A nanobody against the helix and strand surface of an arsenate reductase

The surface covered by the binder lay on an arsenate reductase from an unclassified member of the Chloroflexota, where a short strand is flanked by helices and loops. It offered backbone groups for hydrogen bonding, along with a mixture of charged and nonpolar side chains. The binder was a nanobody of 122 residues. All structures and changes in binding described here were predicted by computation, and none was measured.

Target sequence: MQVFGREDSQETRAALRFFKERRLALQFVDLRRKPIAAGELRRFAERLGAAALVDTAGRAWAEAGLGYLRMDDTELAARLLADQRLLRLPLVRVGNEFAAGRDEAGWKALLQRA

Starting nanobody: QVQLVESGGGSVQPGESLRLSCQASGRDFSLSNMAWYRQAPGKQRELVARISSRGSTYYGDSAWGRFTISRDNTRNTVYLQMTSLNVEDTAVYYCNGVLLRGAVYLAENDYWGRGTQVTVSS

Backbone model:
């Protein structure tokens, strides 16, 4: 299981606690230290769509002024890769199953597959 | 259970057009991300086009500029309009649907049709 996020994110910390309390071994990728690889972000975008990976409620989205632009999936994915502060954290992967953002029901569903 | 049934395949000459249809069963079609893939003999399955539940589209390199994906949520149908067909477009075309609840992908909610053959030959 992999969790991509930042330790200064409340949503990331909630996911880390949620999975650790259930005794799951996980790999945490701290995006403050290492950006998500393009190939890994693409796997999330292919399954969820790039729009599902955007934190539209976040400051980075507001500051970038992207809410006034219509972007296709490819352009949006490229912008997320270029500015990973735009990501809806945490990103969670279990094998070939994925979740984006804080969603405890979604995390429970991933556990039923793990 | 979601079932996907493709139709509209067939044999055509180079330069002609075809429209593929994919009928989805189930009540949650409007929540699904839909796609067309194709597989030619001896090749890996490749993405042709995607359309999100919200209507955003993406085209693979082989389709860009020639093919159009669209959806009709009232008929639970996704379409692939193919124009300027050439021999290299000969493949089995597969409909794919991913039913999402929130931003969560589960493999059990990833559905595939059985495919429809498209053959382009002189």
């Amino acid at each position: 299981m992999q969790v991509f996020g930042r330790e200064d994110s409340q949503e990331t910390r909630a996911a880390l606690r949620f999975f650790k309390e259930r005794r799951l071994a996980l790999q945490f990728v701290d995006l403050r230290r290492k950006p998500i690889a393009a190939g890994e972000l693409r796997r999330f975008a292919e399954r969820l769509g790039a729009a599902a990976l955007v934190d539209t409620a976040g400051r980075a989205w507001a500051e970038a002024g992207l809410g006034y632009l219509r972007m296709d999936d490819t352009e949006l994915a490229a912008r997320l890769l270029a500015d990973q502060r735009l990501l809806r954290l945490p990103l969670v992967r279990v094998g070939n199953e994925f979740a984006a953002g804080r969603d405890e029901a979604g995390w429970k569903a991933l556990l039923q597959r793990a | 259970q979601v079932q996907l049934v493709e139709s509209g395949g067939g044999s055509v000459q180079p330069g002609e057009s075809l429209r593929l249809s994919c009928q989805a069963s189930g009540r949650d079609f409007s929540l699904s991300n839909m796609a067309w893939y194709r597989q030619a003999p001896g090749k890996q399955r490749e993405l042709v086009a995607r359309i999100s539940s919200r209507g955003s589209t993406y085209y693979g390199d082989s389709a860009w500029g020639r093919f159009t994906i669209s959806r009709d949520n009232t008929r639970n149908t996704v379409y692939l309009q193919m124009t300027s067909l050439n021999v290299e477009d000969t493949a089995v075309y597969y409909c794919n649907g991913v039913l999402l609840r929130g931003a969560v992908y589960l493999a059990e909610n990833d559905y595939w049709g059985r495919g429809t053959q498209v053959t382009v030959s002189s």

Residues are numbered sequentially along each chain, not by an antibody scheme. The starting design engaged the target through CDR3, its third binding loop. Binder A103 and Y105 paired their backbones with those of target A100 and F98, and binder A107 hydrogen bonded through its backbone to target E97. Around them, binder L100 lay against target L48, binder V104 against target G106, and binder L106 against target E97 and A109. Binder E108 formed a salt bridge with target R113. At each step, a script edited the best nanobody so far, called the current lead.

The first step made Y105F in CDR3, and its predicted effect on binding, judged against the starting design, was an improvement. Phenylalanine kept the tyrosine's packing against target R47, N96 and F98, as well as the backbone bond to F98. Elsewhere, binder L47 came against target E46, and binder S56 gained hydrogen bonds to target D73. Since only a hydroxyl was removed, the site may suit a wholly nonpolar ring, although the distant contacts could also have contributed. Y105F was carried forward.

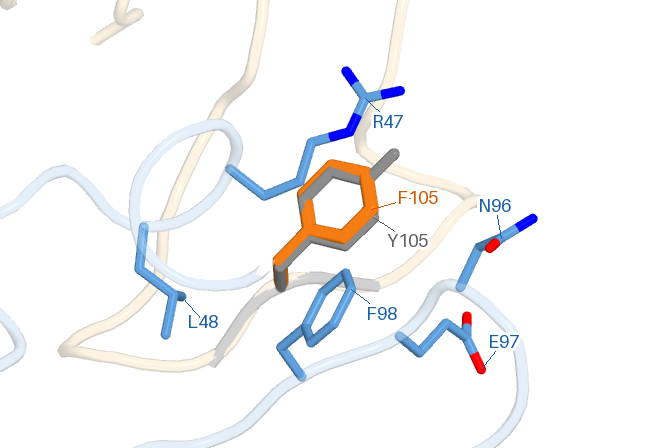
Y105F beside target R47, L48, N96, E97 and F98, with the old side chain gray, the new one orange and the target's residues blue. Each close-up shows one of several predicted models, with close polar atoms joined by dashes; the description keeps to bonds found in a majority of the models.

Step two combined R50K and S56Y in CDR2, a pair predicted to be strongly detrimental relative to the current lead. Binder R50 had formed a salt bridge with target D73, and binder S56 had hydrogen bonded to the same aspartate. The variant could not be placed reliably on the target. A shorter cation or a bulky ring might each have upset this polar cluster, but their effects could not be separated.

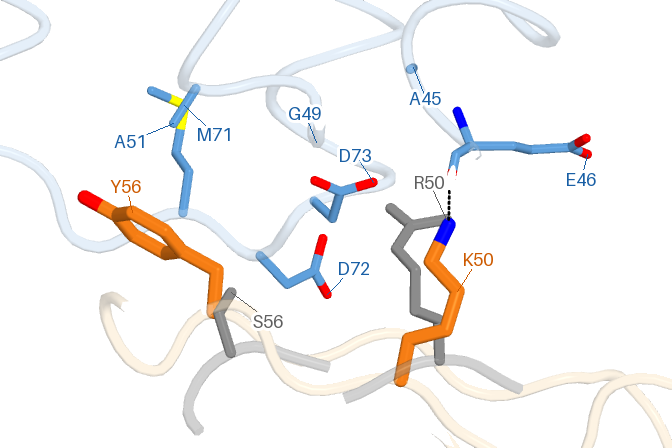
R50K and S56Y near target E46, G49, D72 and D73.

With L106Y in CDR3, the third step, predicted binding went down sharply. The leucine had rested against target E97 and A109, between strand and helix, whereas the tyrosine variant yielded no dependable model of the complex. The longer, rigid side chain may not have fitted that space.

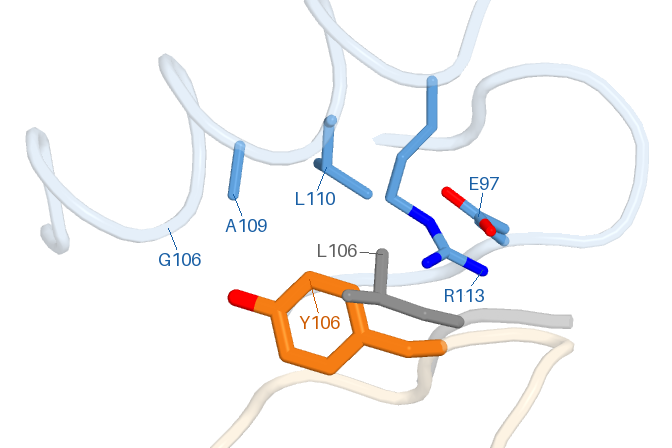
L106Y among target E97, G106, A109, L110 and R113.

The fourth step made R101I and F105E in CDR3, and the computed effect was a large reduction in binding. Binder R101 had only grazed target D103, A105 and G106, while binder F105 had been seated against target R47, N96 and F98. No trustworthy arrangement emerged for the variant. Exchanging a packed ring for a charge seemed the likelier cause, though R101I was never tested alone.

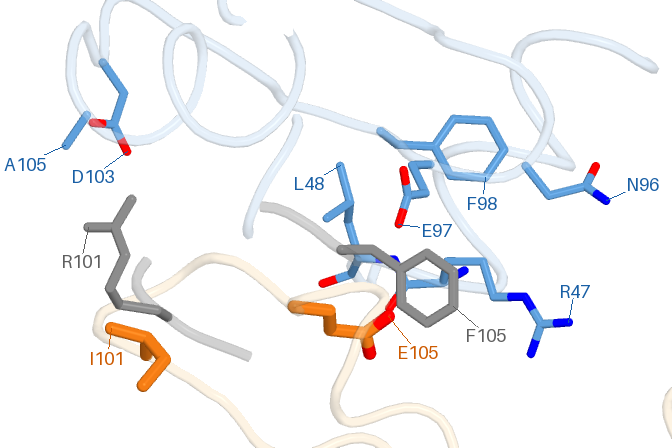
R101I and F105E laid onto the earlier design's pose, near target R47, N96, F98, D103 and A105.

F105S, in step five, was also expected to be highly detrimental to binding. The ring's contacts with target R47, N96 and F98 gave way to a complex too uncertain to interpret. Serine can in principle make the same backbone bond, so the loss suggested that this position also needed a side chain large enough to pack.

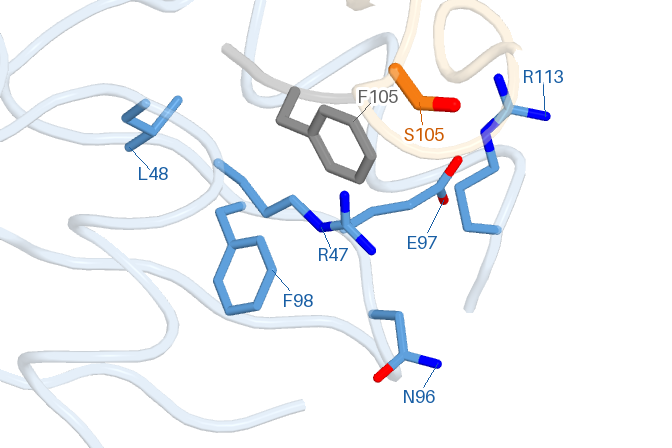
F105S laid onto the earlier design's pose, with target R47, L48, N96, E97, F98 and R113.

Step six introduced V98N near the beginning of CDR3, and predicted binding went up. The valine had lightly brushed target R47, and the asparagine made no lasting contact. In CDR2, however, binder T57 gained a backbone pairing with target T74, and binder Y58 settled against target E46 and A77. Binder F105 lost its packing with target N96, and binder D110 lost a salt bridge with target R47. The benefit may therefore have come indirectly, from a shift in how the nanobody sat. V98N joined Y105F in the current lead.

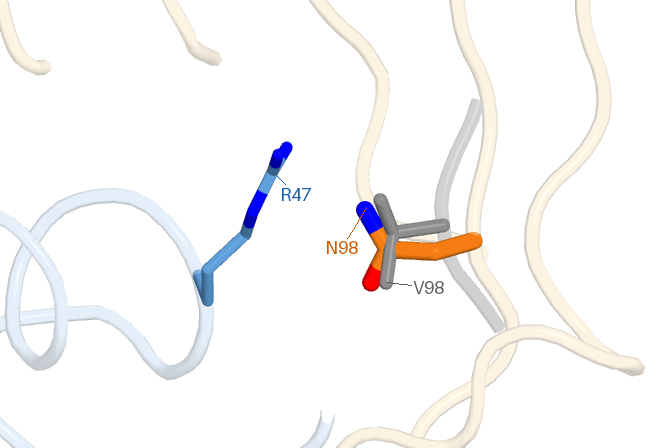
V98N beside target R47.

The seventh step was L100I in CDR3, whose modelled effect against the new lead was a large reduction in binding. Leucine had packed against target L48, but isoleucine held no stable contact. The two are equal in size and similarly nonpolar, so shape was the probable difference: isoleucine branches next to the backbone, while leucine carries its bulk farther out.

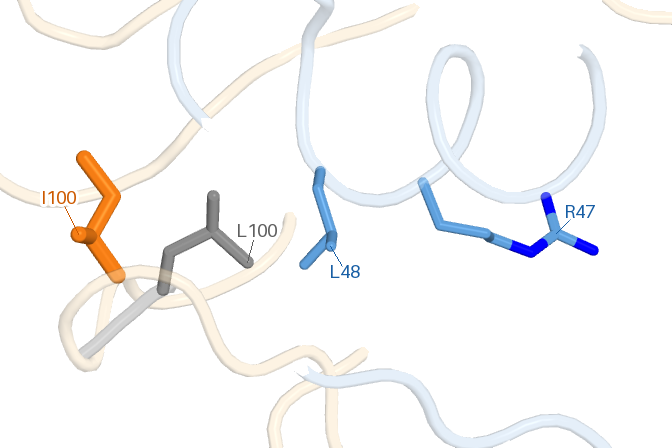
L100I next to target R47 and L48.

In step eight, Y59W in CDR2 and E108K in CDR3 were together predicted to be about neutral for binding. Binder position 59 kept its hydrogen bond to target T74, which ran through the binder's backbone. Binder E108 by now merely skimmed target E97, and lysine skimmed target E97 and A114, so the charge reversal apparently had little to disturb. Binder Y58 exchanged target A77 for A45 as a packing partner. Neither edit was kept.

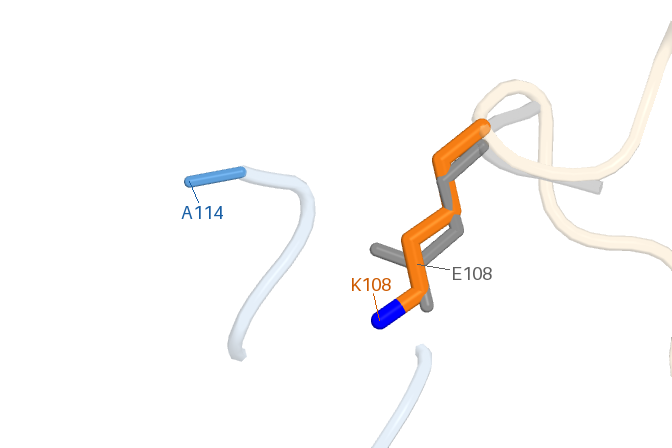
E108K near target A114.

Step nine restored the original tyrosine with F105Y, and computed binding went down. Tyrosine retained the contacts with target R47 and F98, added packing against target L48 and N96, and hydrogen bonded to target R47. These additions did not explain the decline, but its direction agreed with the first step. Taking the hydroxyl out of water may have cost more than a hydrogen bond repaid.

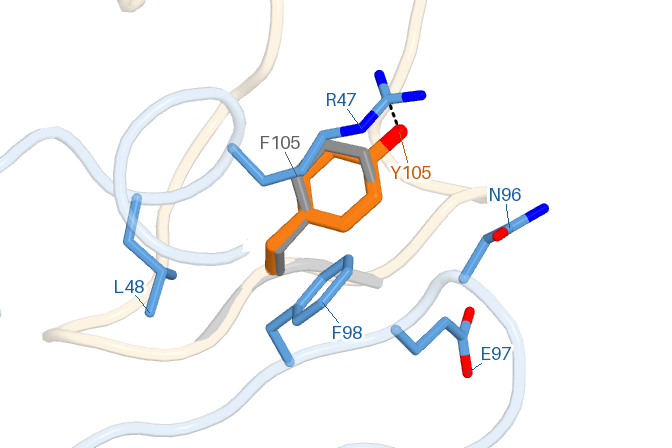
F105Y among target R47, L48, N96, E97 and F98.

For V104Y in CDR3, the tenth step, the predicted effect on binding was a reduction. Valine had sat against target G106, and tyrosine spread over target A99, A105 and A109 as well. The backbone of binder A103 also gained a hydrogen bond to target D103. The broader contact did not account for the loss, although a helix surface at a glycine may be better matched by a compact side chain that allows close approach.

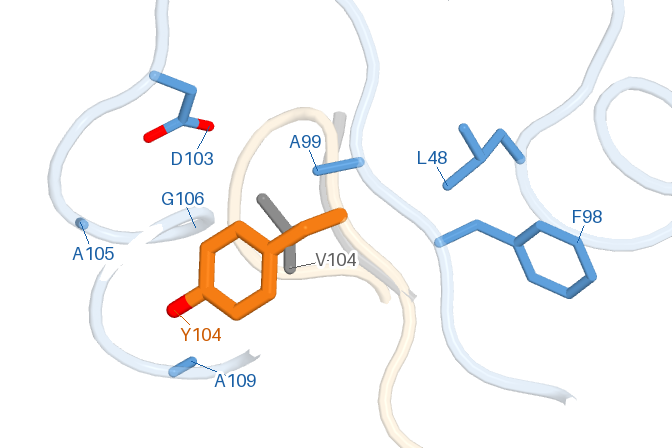
V104Y facing target A99, D103, A105, G106 and A109.

F105W, in step eleven, was modelled as strongly detrimental relative to the current lead. Tryptophan preserved the backbone bond and extended the packing from target R47 and F98 to L48, N96 and E97. Touching more residues need not mean fitting better, and the larger ring may have crowded the site.

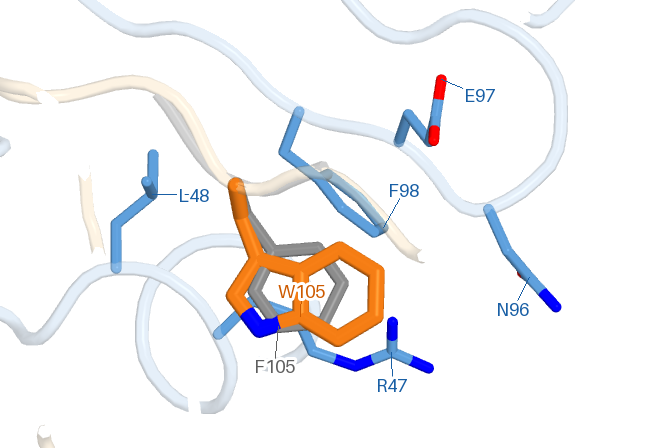
F105W against target R47, L48, N96, E97 and F98.

Step twelve paired R50N with T57N in CDR2, and predicted binding fell. Binder R50 had bonded to the backbone of target E46 and formed the salt bridge with target D73, whereas the short, neutral asparagine scarcely reached E46. Binder position 57 kept its backbone pairing with target D73 but lost that with T74, and binder Y58 left target A77. Losing the salt bridge was a plausible cause, though neither edit was isolated.

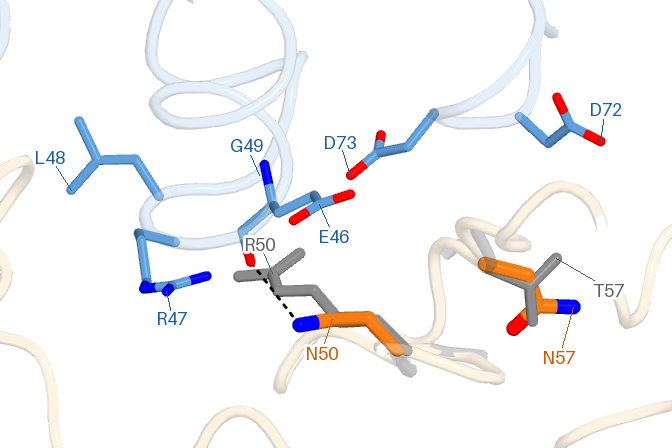
R50N and T57N near target E46, R47, D72 and D73.

The thirteenth step joined T57P in CDR2 to F105Y in CDR3, and the expected effect was reduced binding. Proline packed against target D72 and kept the backbone bond to target D73, but lost the one to T74, consistent with its lack of an amide hydrogen. Tyrosine added packing against target N96. Because F105Y had been unfavorable alone, the proline's share remained uncertain.

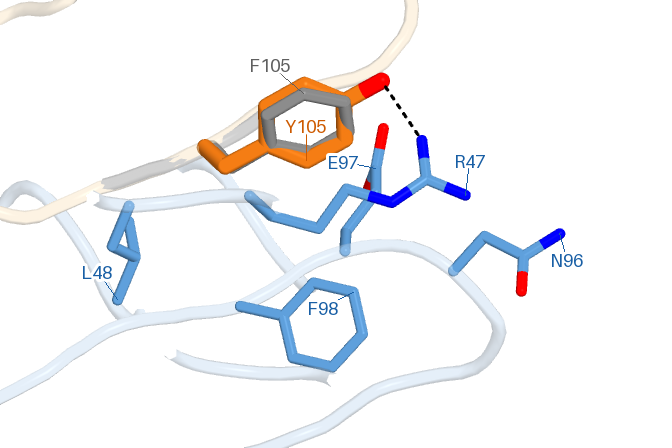
F105Y with target R47, L48, N96, E97 and F98.

N33F in CDR1, step fourteen, was predicted to be roughly neutral for binding. Asparagine had made no persistent contact, and phenylalanine reached target L48. Meanwhile, binder Y58 lost its packing against target E46 and A77, which may have cancelled any gain. The current lead was unchanged.

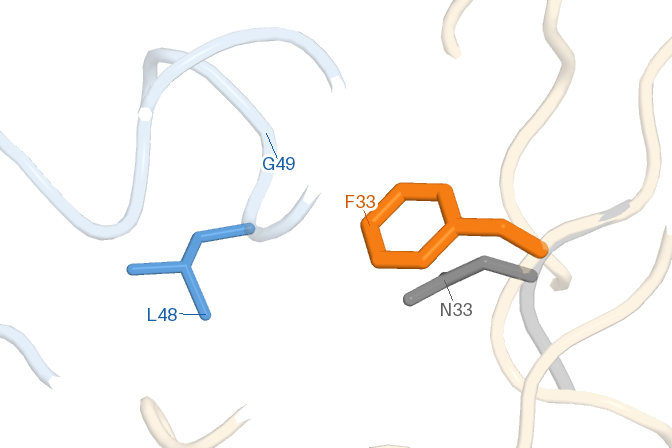
N33F beside target L48 and G49.

With L106N in CDR3, step fifteen, computed binding dropped steeply. Leucine had lain against target E97 and A109, and without it no credible placement was found. Asparagine is similarly branched but polar. Taken with L106Y, this suggested that the site needed both nonpolar character and moderate size.

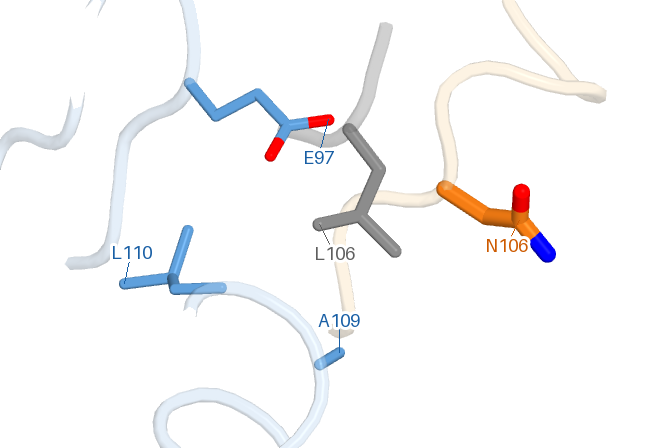
L106N laid onto the earlier design's pose, with target E97, A109 and L110.

Step sixteen made N33A in CDR1 and R54K in CDR2, and the predicted effect, judged against the current lead, was an improvement. Neither position held a steady contact with the target before or after, so the contacts offered no explanation and neither edit could be credited alone. Both were carried forward.

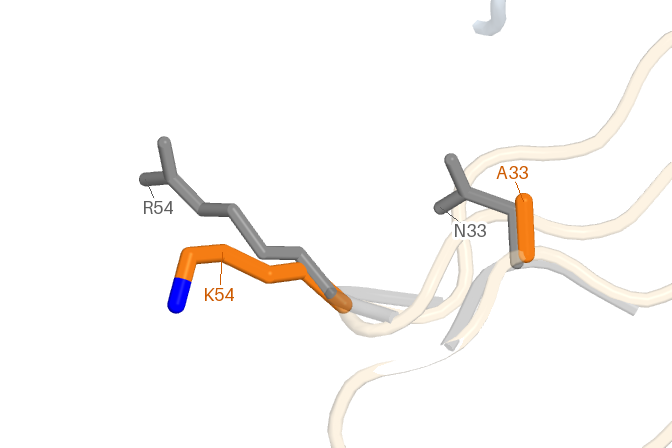
N33A and R54K, with no target residue close enough to be drawn.

In step seventeen, F105E on its own was predicted to be severely detrimental to binding. The packing against target R47 and F98 and the backbone bond to F98 disappeared, and the nanobody adopted a different pose in which the glutamate had no stable partner. Although target R47 could in principle pair with an acid, it appeared to serve this position better as a surface for a ring.

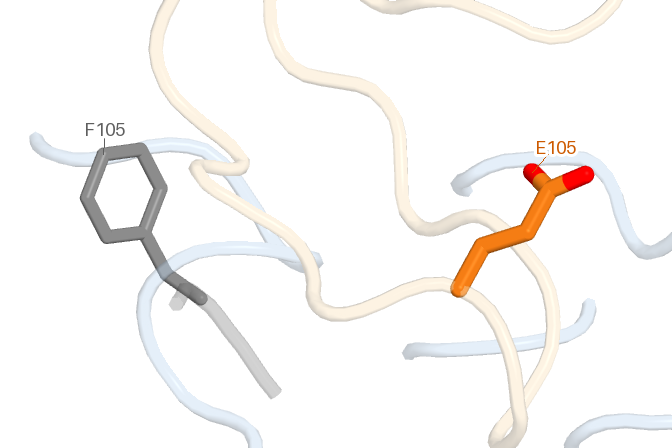
F105E with the old binder laid onto the new pose and no target residue close enough to be drawn.

The best design overall was the lead from step sixteen, carrying N33A, R54K, V98N and Y105F. It was predicted to bind far better than the starting nanobody, although confidence in its modelled interface was only moderate.

Final nanobody: QVQLVESGGGSVQPGESLRLSCQASGRDFSLSAMAWYRQAPGKQRELVARISSKGSTYYGDSAWGRFTISRDNTRNTVYLQMTSLNVEDTAVYYCNGNLLRGAVFLAENDYWGRGTQVTVSS

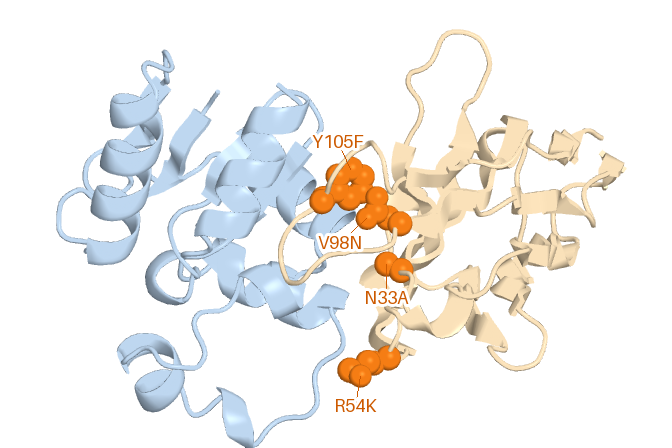
The whole final complex, with the target pale blue, the binder pale orange and the side chains that differ from the start as orange spheres.

Against this target, the predictions favored a CDR3 that paired its backbone with target F98 and A100 and presented closely fitted nonpolar side chains. Phenylalanine suited binder position 105, against target R47 and F98, better than tyrosine and far better than tryptophan, serine or glutamate. Leucine was preferred at binder position 100, against target L48, and at binder position 106, against target E97 and A109. Valine was preferred to tyrosine at binder position 104, over target G106.

The favored design also held a second patch, around target E46, D73, T74 and A77, through the charge of binder R50, the small hydroxyl side chain of S56, the backbones of T57 and Y59, and the ring of Y58. Evidence for these preferences was weaker, since CDR2 was changed only in paired edits. Unedited support came from binder Y37 and D110, in a hydrogen bond and a salt bridge with target R47, and from binder L47 against target E46. Away from direct contact, the predictions favored binder N98, and A33 together with K54. They argued against enlarging the packed CDR3 side chains, making positions 105 or 106 polar, altering the branching at position 100, or disturbing the bonds to target D73.